# A nanobody against UDP-N-acetylbacillosamine N-acetyltransferase

The target is UDP-N-acetylbacillosamine N-acetyltransferase from Verrucomicrobiales, possibly a single domain of it: MKTVLIGAGGHGRVLMEALLPVRFDAILDSHPGLEKVFGVPVIGGDDKLAQLAGLGFTHFVIGVGSARCCTLRARLFREALAAGLQPLTITHATAWTSPSSEIAAGCQFLPRAVVHTRARLEANVLVNTAAVVEHDCHIGAHSHIATGALICGNVMIGESCHIGAGAVIRQGLRLGSGCLVAAGAVVVKDVEDGQTVLGVPARPQND

The starting binder is a nanobody (VHH): QVQLVESGGGLVQPGRSLRLSCAASGYTLSSREMAWYRQAPGKQRELVASITSDGSTFYADSVKGRFTISRDNGKNTVYLQMNSLKPEDTAVYYCNVFHRQYWGQGTQVTVSS

The site combines a target helix carrying F77, R78, E79, L81 and A82 with loops that include E102 to A105, R120 to A123, H142 and E159. At the start, the binder's L47, F58 and F98 rest against the helix, its E33 forms a salt bridge with R78, and its R32 and R100 pair with E122. Residues are numbered sequentially along each chain, without an antibody numbering scheme.

All structures and outcomes here are computed, so they describe the expected quality of an interface and are untested by experiment. Each mutant is made from the running best and compared with it.

## CDR3 and the loop at A105

The first mutant changes H to G at binder position 99, and the predicted effect is strongly positive. The histidine packs against the target's L81, P87 and A105. Glycine gives up that packing but makes a backbone-to-backbone hydrogen bond with A105, and the binder's Q101 also settles against A105. Removing the side chain probably lets the main chains approach each other. This mutant becomes the running best.

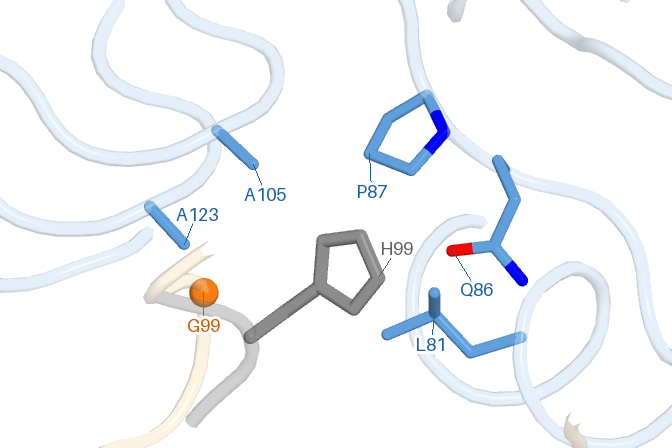
H to G at position 99 near L81, P87 and A105, with the old side chain gray, the new one orange and target residues blue. Each close-up shows one of several predicted models, with close polar atoms joined by dashes; the text follows the consensus of the predictions, so the two can differ.

## CDR1 and CDR2 around the helix and E159

Replacing F with D at position 58 has a large negative predicted effect. The binder's F58 lies against the target's R78 and A82, and with aspartate the complex has no reliable modelled arrangement. A possible charge pair with R78 apparently cannot substitute for a flat, nonpolar ring.

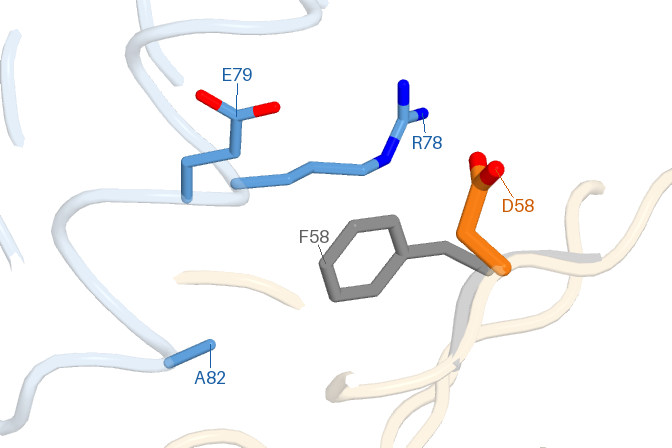
F to D at position 58, overlaid on the earlier pose beside target R78, E79 and A82.

The next mutant combines E to S at position 33, S to P at 50 and F to W at 58. Its predicted effect is strongly negative, and its placement on the target is uncertain. It removes the acid that pairs with the target's R78, puts a rigid proline where serine grazes R78, and enlarges the ring against the helix. Any of these could be responsible.

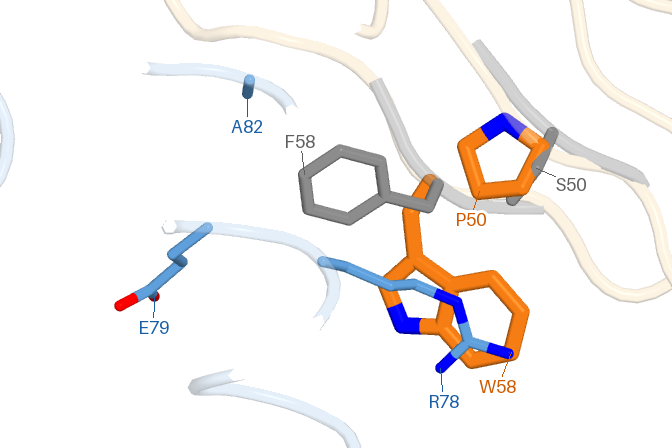
F to W at 58 and S to P at 50, overlaid on the earlier pose near target R78, E79 and A82.

For R to K at position 32, the predicted effect is neutral. The arginine forms a salt bridge with the target's E122 but sits near the similarly charged R120. Lysine holds no lasting contact, and the binder's T52 loses its packing on E159. Lost attraction and relieved repulsion may roughly cancel. The running best keeps R32.

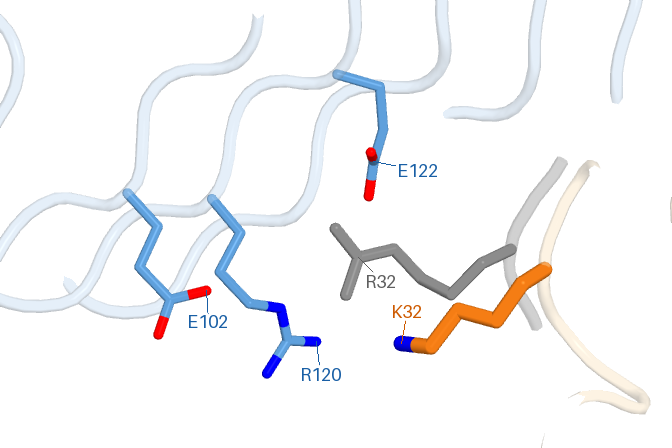
R to K at position 32, with target E102, R120 and E122.

Changing T to D at position 52 gives a negative predicted effect. Threonine packs against the target's E159, whereas aspartate puts a negative charge beside it. Repulsion is the likely cost, and T52 stays for now.

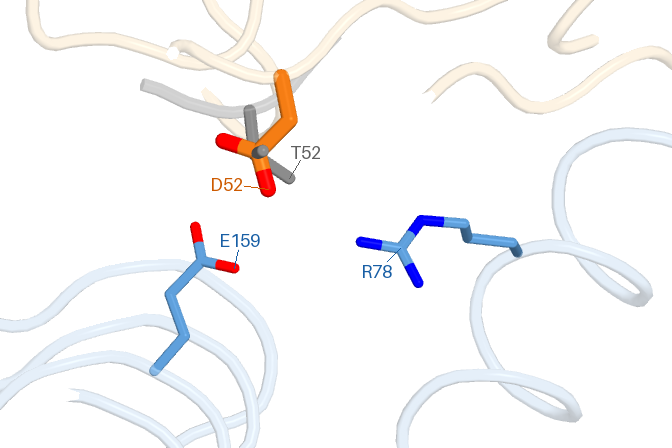
T to D at position 52, beside target R78 and E159.

With F to G at position 58, the predicted effect is sharply negative. Glycine has no side chain to cover the target's R78 and A82, and no dependable pose emerges. Taken with the aspartate mutant, this suggests that the ring's packing helps anchor the binder.

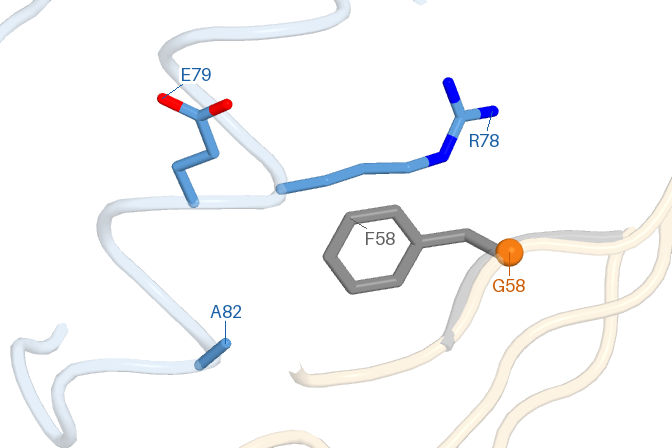
F to G at position 58, overlaid on the earlier pose against target R78, E79 and A82.

## CDR3 and the flanking contacts

One mutant carries S to V at position 50, T to S at 52 and G to P at 99. The predicted effect is strongly negative, with no trustworthy pose. Valine adds bulk near the target's R78, and serine trims the side chain touching E159. Proline restricts the backbone and lacks an amide hydrogen, which could disrupt the bond to A105, but the three effects cannot be separated.

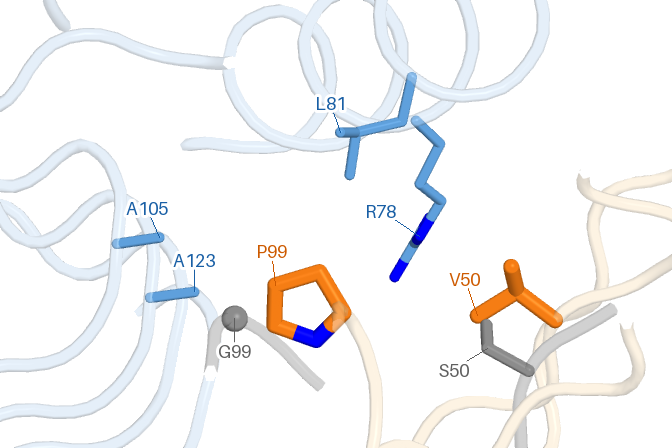
G to P at 99 and S to V at 50, with target R78, L81, A105 and A123.

Combining R to K at position 32, T to D at 52 and F to L at 98 has a positive predicted effect. F98 contacts the target's F77, R78, L81, A123 and H142, while the smaller leucine keeps only F77 and A123. K32 now packs and pairs with E122, though it remains near R120, and D52 still faces the like charge of E159. The binder's E33 gains hydrogen bonds to H142 and, through its backbone, to E159. Its Q44 trades a hydrogen bond to the target's G84 for packing there.

Since K32 alone is neutral and D52 alone is unfavorable, the gain may come from L98 or from the combination; leucine is never tested alone. All three replacements enter the running best.

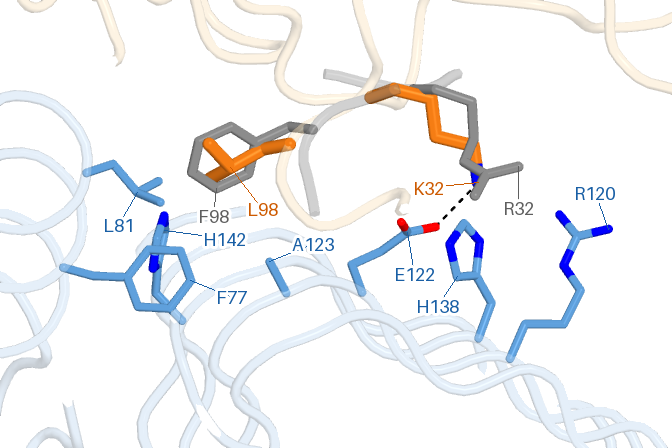
F to L at 98 and R to K at 32, among target F77, L81, R120, E122, A123 and H142.

The replacement of G with L at position 99 has a large negative predicted effect. Leucine packs on the target's F77, L81, P87 and A105, but the backbone bond to A105 disappears, as does the contact made by the binder's Q101. As with histidine, side-chain packing seems a poor exchange for close backbone pairing.

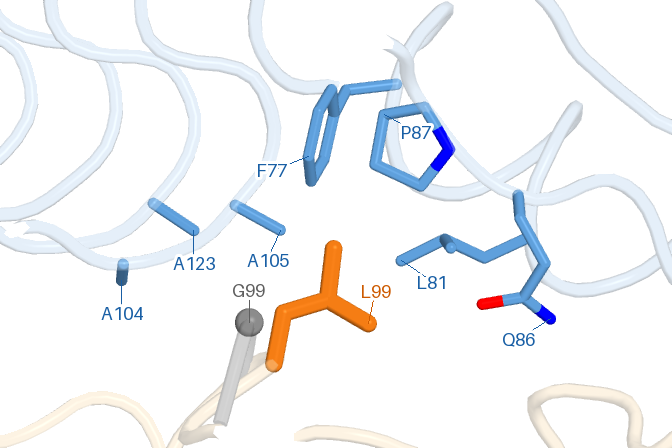
G to L at position 99, near target F77, L81, P87 and A105.

For K to R at position 32, S to Q at 50 and L to D at 98 together, the predicted effect is strongly negative, and the binder cannot be placed with confidence. Arginine is already tolerated at 32 in earlier designs. Likelier causes are the charge introduced against the target's nonpolar F77 and A123, or the longer glutamine near R78.

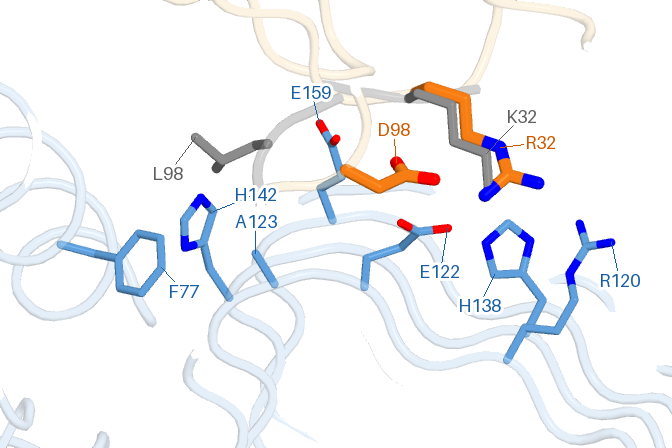
K to R at 32 and L to D at 98, overlaid on the earlier pose near target F77, R120, E122 and A123.

## The rim near D193 and the CDR3 contacts

The next mutant changes T to D at position 28, D to S at 54 and S to G at 56, with a positive predicted effect. Positions 28 and 56 make no persistent target contact before or after. D54 lies near the target's acidic D193, whereas serine is uncharged and only brushes E159, S177 and D193. Relief of repulsion is a plausible explanation, although no mutant isolates it.

Elsewhere, the binder's R100 gains packing on A104, a hydrogen bond to the L121 backbone and a salt bridge with E122. Its L47 loses contact with R78 and A82, and its Q101 with A105. The running best takes all three replacements.

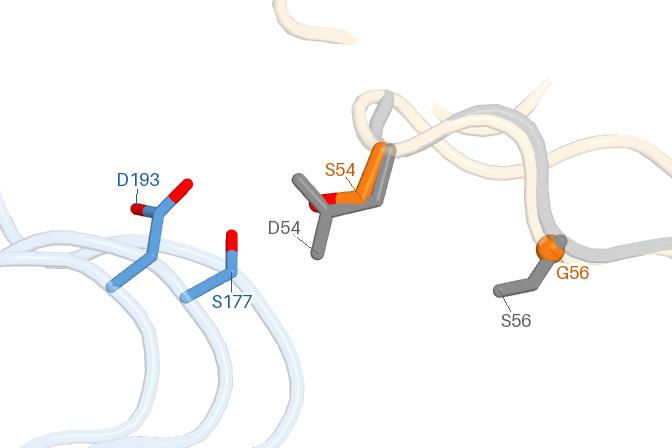
D to S at 54 and S to G at 56, with target S177 and D193.

Changing G to N at position 99 makes the predicted effect strongly negative. Asparagine rests on the target's P87 in place of the backbone bond to A105, and the binder's R100 loses its hold on A104 and L121. The binder's L47 and L98 regain some helix contacts, without making up the loss. A polar side chain thus appears to obstruct this spot too.

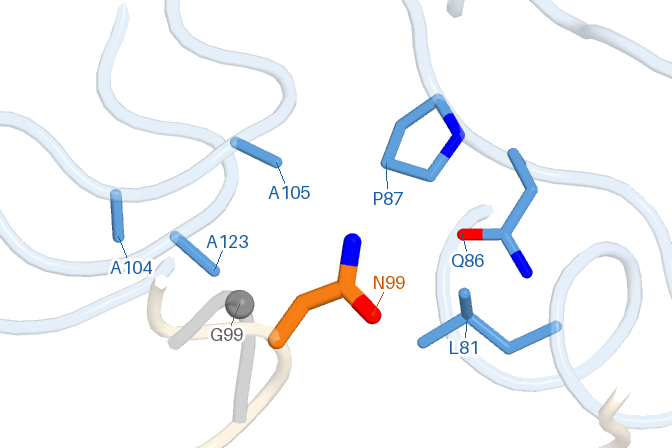
G to N at position 99, near target L81, P87, A104 and A105.

A negative predicted effect follows from Y to N at position 27, G to S at 99 and R to L at 100. N27 loses the tyrosine's faint contact with the target's E122, and S99 packs on A104 without bonding to A105. L100 touches P87 but gives up the arginine's contacts with A104, L121 and E122. The binder's K32 also stops packing on E122, while its L47 and L98 gain helix contacts. The lost polar bonds probably matter, though no single replacement can be blamed.

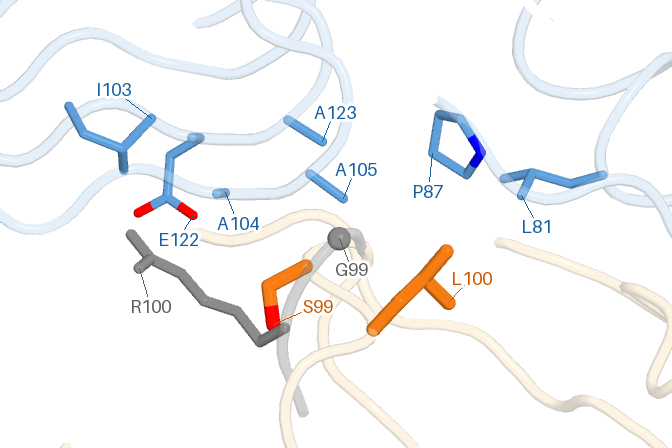
R to L at 100 and G to S at 99, among target P87, A104, A105 and E122.

## The surface around H142 and E159

With S to D at position 31, D to T at 52 and L to F at 98, the predicted effect is heavily negative. D31 loses the serine's light touch on the target's H138 and E159. T52 removes a like charge near E159, and F98 again reaches R78, L81 and H142. The binder's framework also gains contacts with the target's T58, R78 and Q86.

However, the binder's E33 loses its hydrogen bonds to H142 and E159, and K32 loses its packing on E122. The E33 bonds appear when L98 and D52 arrive and vanish when they leave, suggesting that this pair helps seat CDR1. A penalty from D31 remains possible.

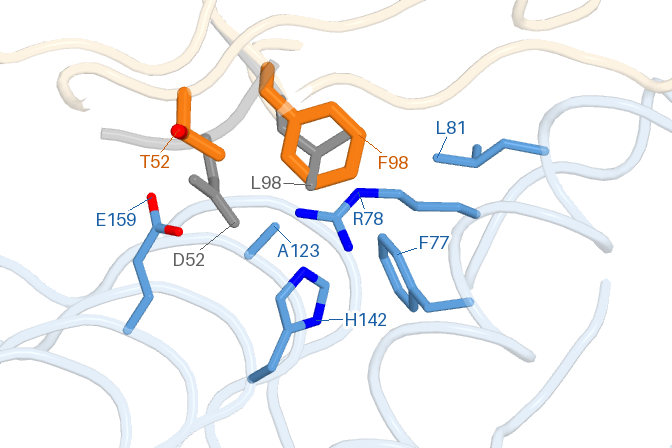
L to F at 98 and D to T at 52, with target F77, R78, L81, H142 and E159.

For S to T at position 53, the predicted effect is negligible. Both residues hydrogen-bond to the target's E159 through backbone and side chain. Threonine adds packing on E159 with no clear benefit, so S53 stays.

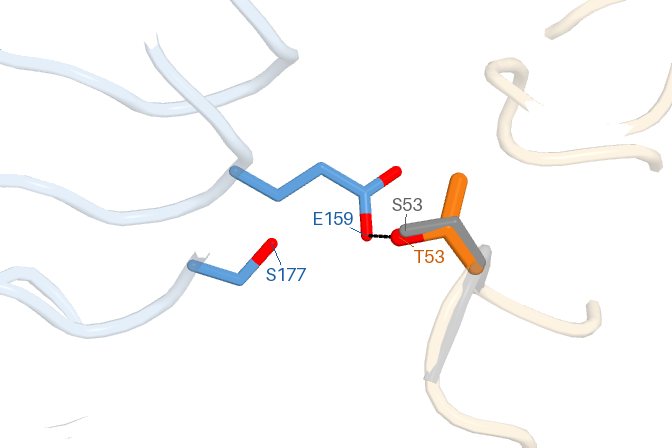
S to T at position 53, beside target E159 and S177.

Replacing S with G at position 53 is likewise neutral in its predicted effect. The side-chain hydrogen bond to the target's E159 goes, but the backbone bond remains. The hydroxyl therefore seems dispensable, and the running best is unchanged.

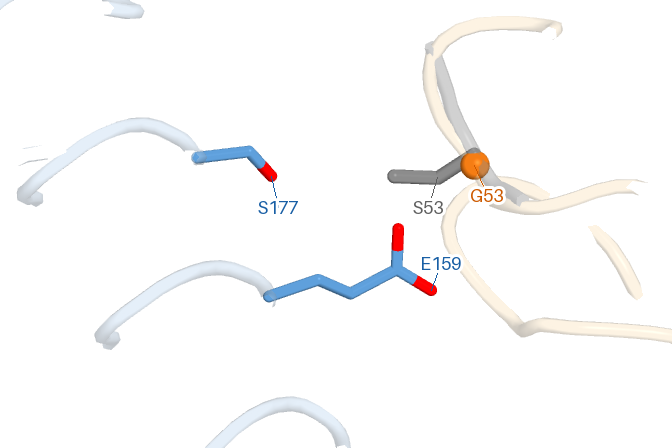
S to G at position 53, beside target E159 and S177.

## What the target wants

The best design overall carries D28, K32, D52, S54, G56, L98 and G99. It is predicted to be far better than the start, with a confidently modelled interface.

Its sequence is: QVQLVESGGGLVQPGRSLRLSCAASGYDLSSKEMAWYRQAPGKQRELVASIDSSGGTFYADSVKGRFTISRDNGKNTVYLQMNSLKPEDTAVYYCNVLGRQYWGQGTQVTVSS

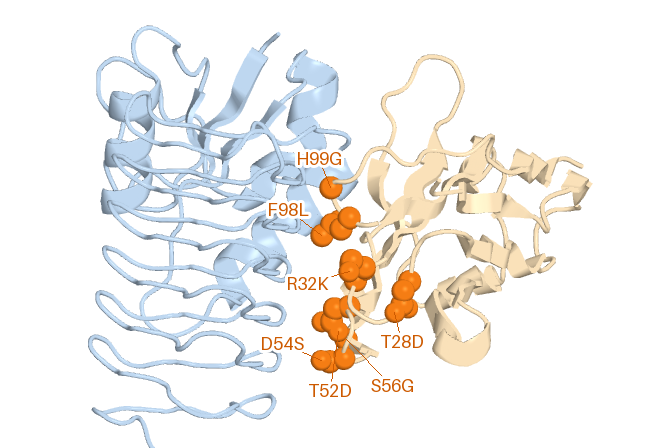
The final complex, with the target pale blue, the binder pale orange and side chains that differ from the start as orange spheres.

The predictions most clearly favor glycine at binder position 99, bonded to the backbone of the target's A105, and phenylalanine at 58, covering R78, E79 and A82. They also favor a compact hydrophobic residue at 98 against F77 and A123, although leucine's advantage is seen only in combination.

Around these positions, the best model keeps the binder's acidic E33 at the target's R78 and H142, its basic R100 at L121 and E122, and its L47 against L81. Position 32 tolerates lysine or arginine. Position 53 accepts serine, threonine or glycine, each with a backbone bond to E159, and an uncharged residue at 54 appears to suit the neighborhood of D193.

The predictions argue against any of the side chains tried at 99, removal of the ring at 58 and, less certainly, a charge at 98. Aspartate at 52 is unfavorable alone and is retained only alongside K32 and L98. Extra side-chain packing is not expected to help where it displaces the hydrogen bonds to the target's A105, H142 or E159.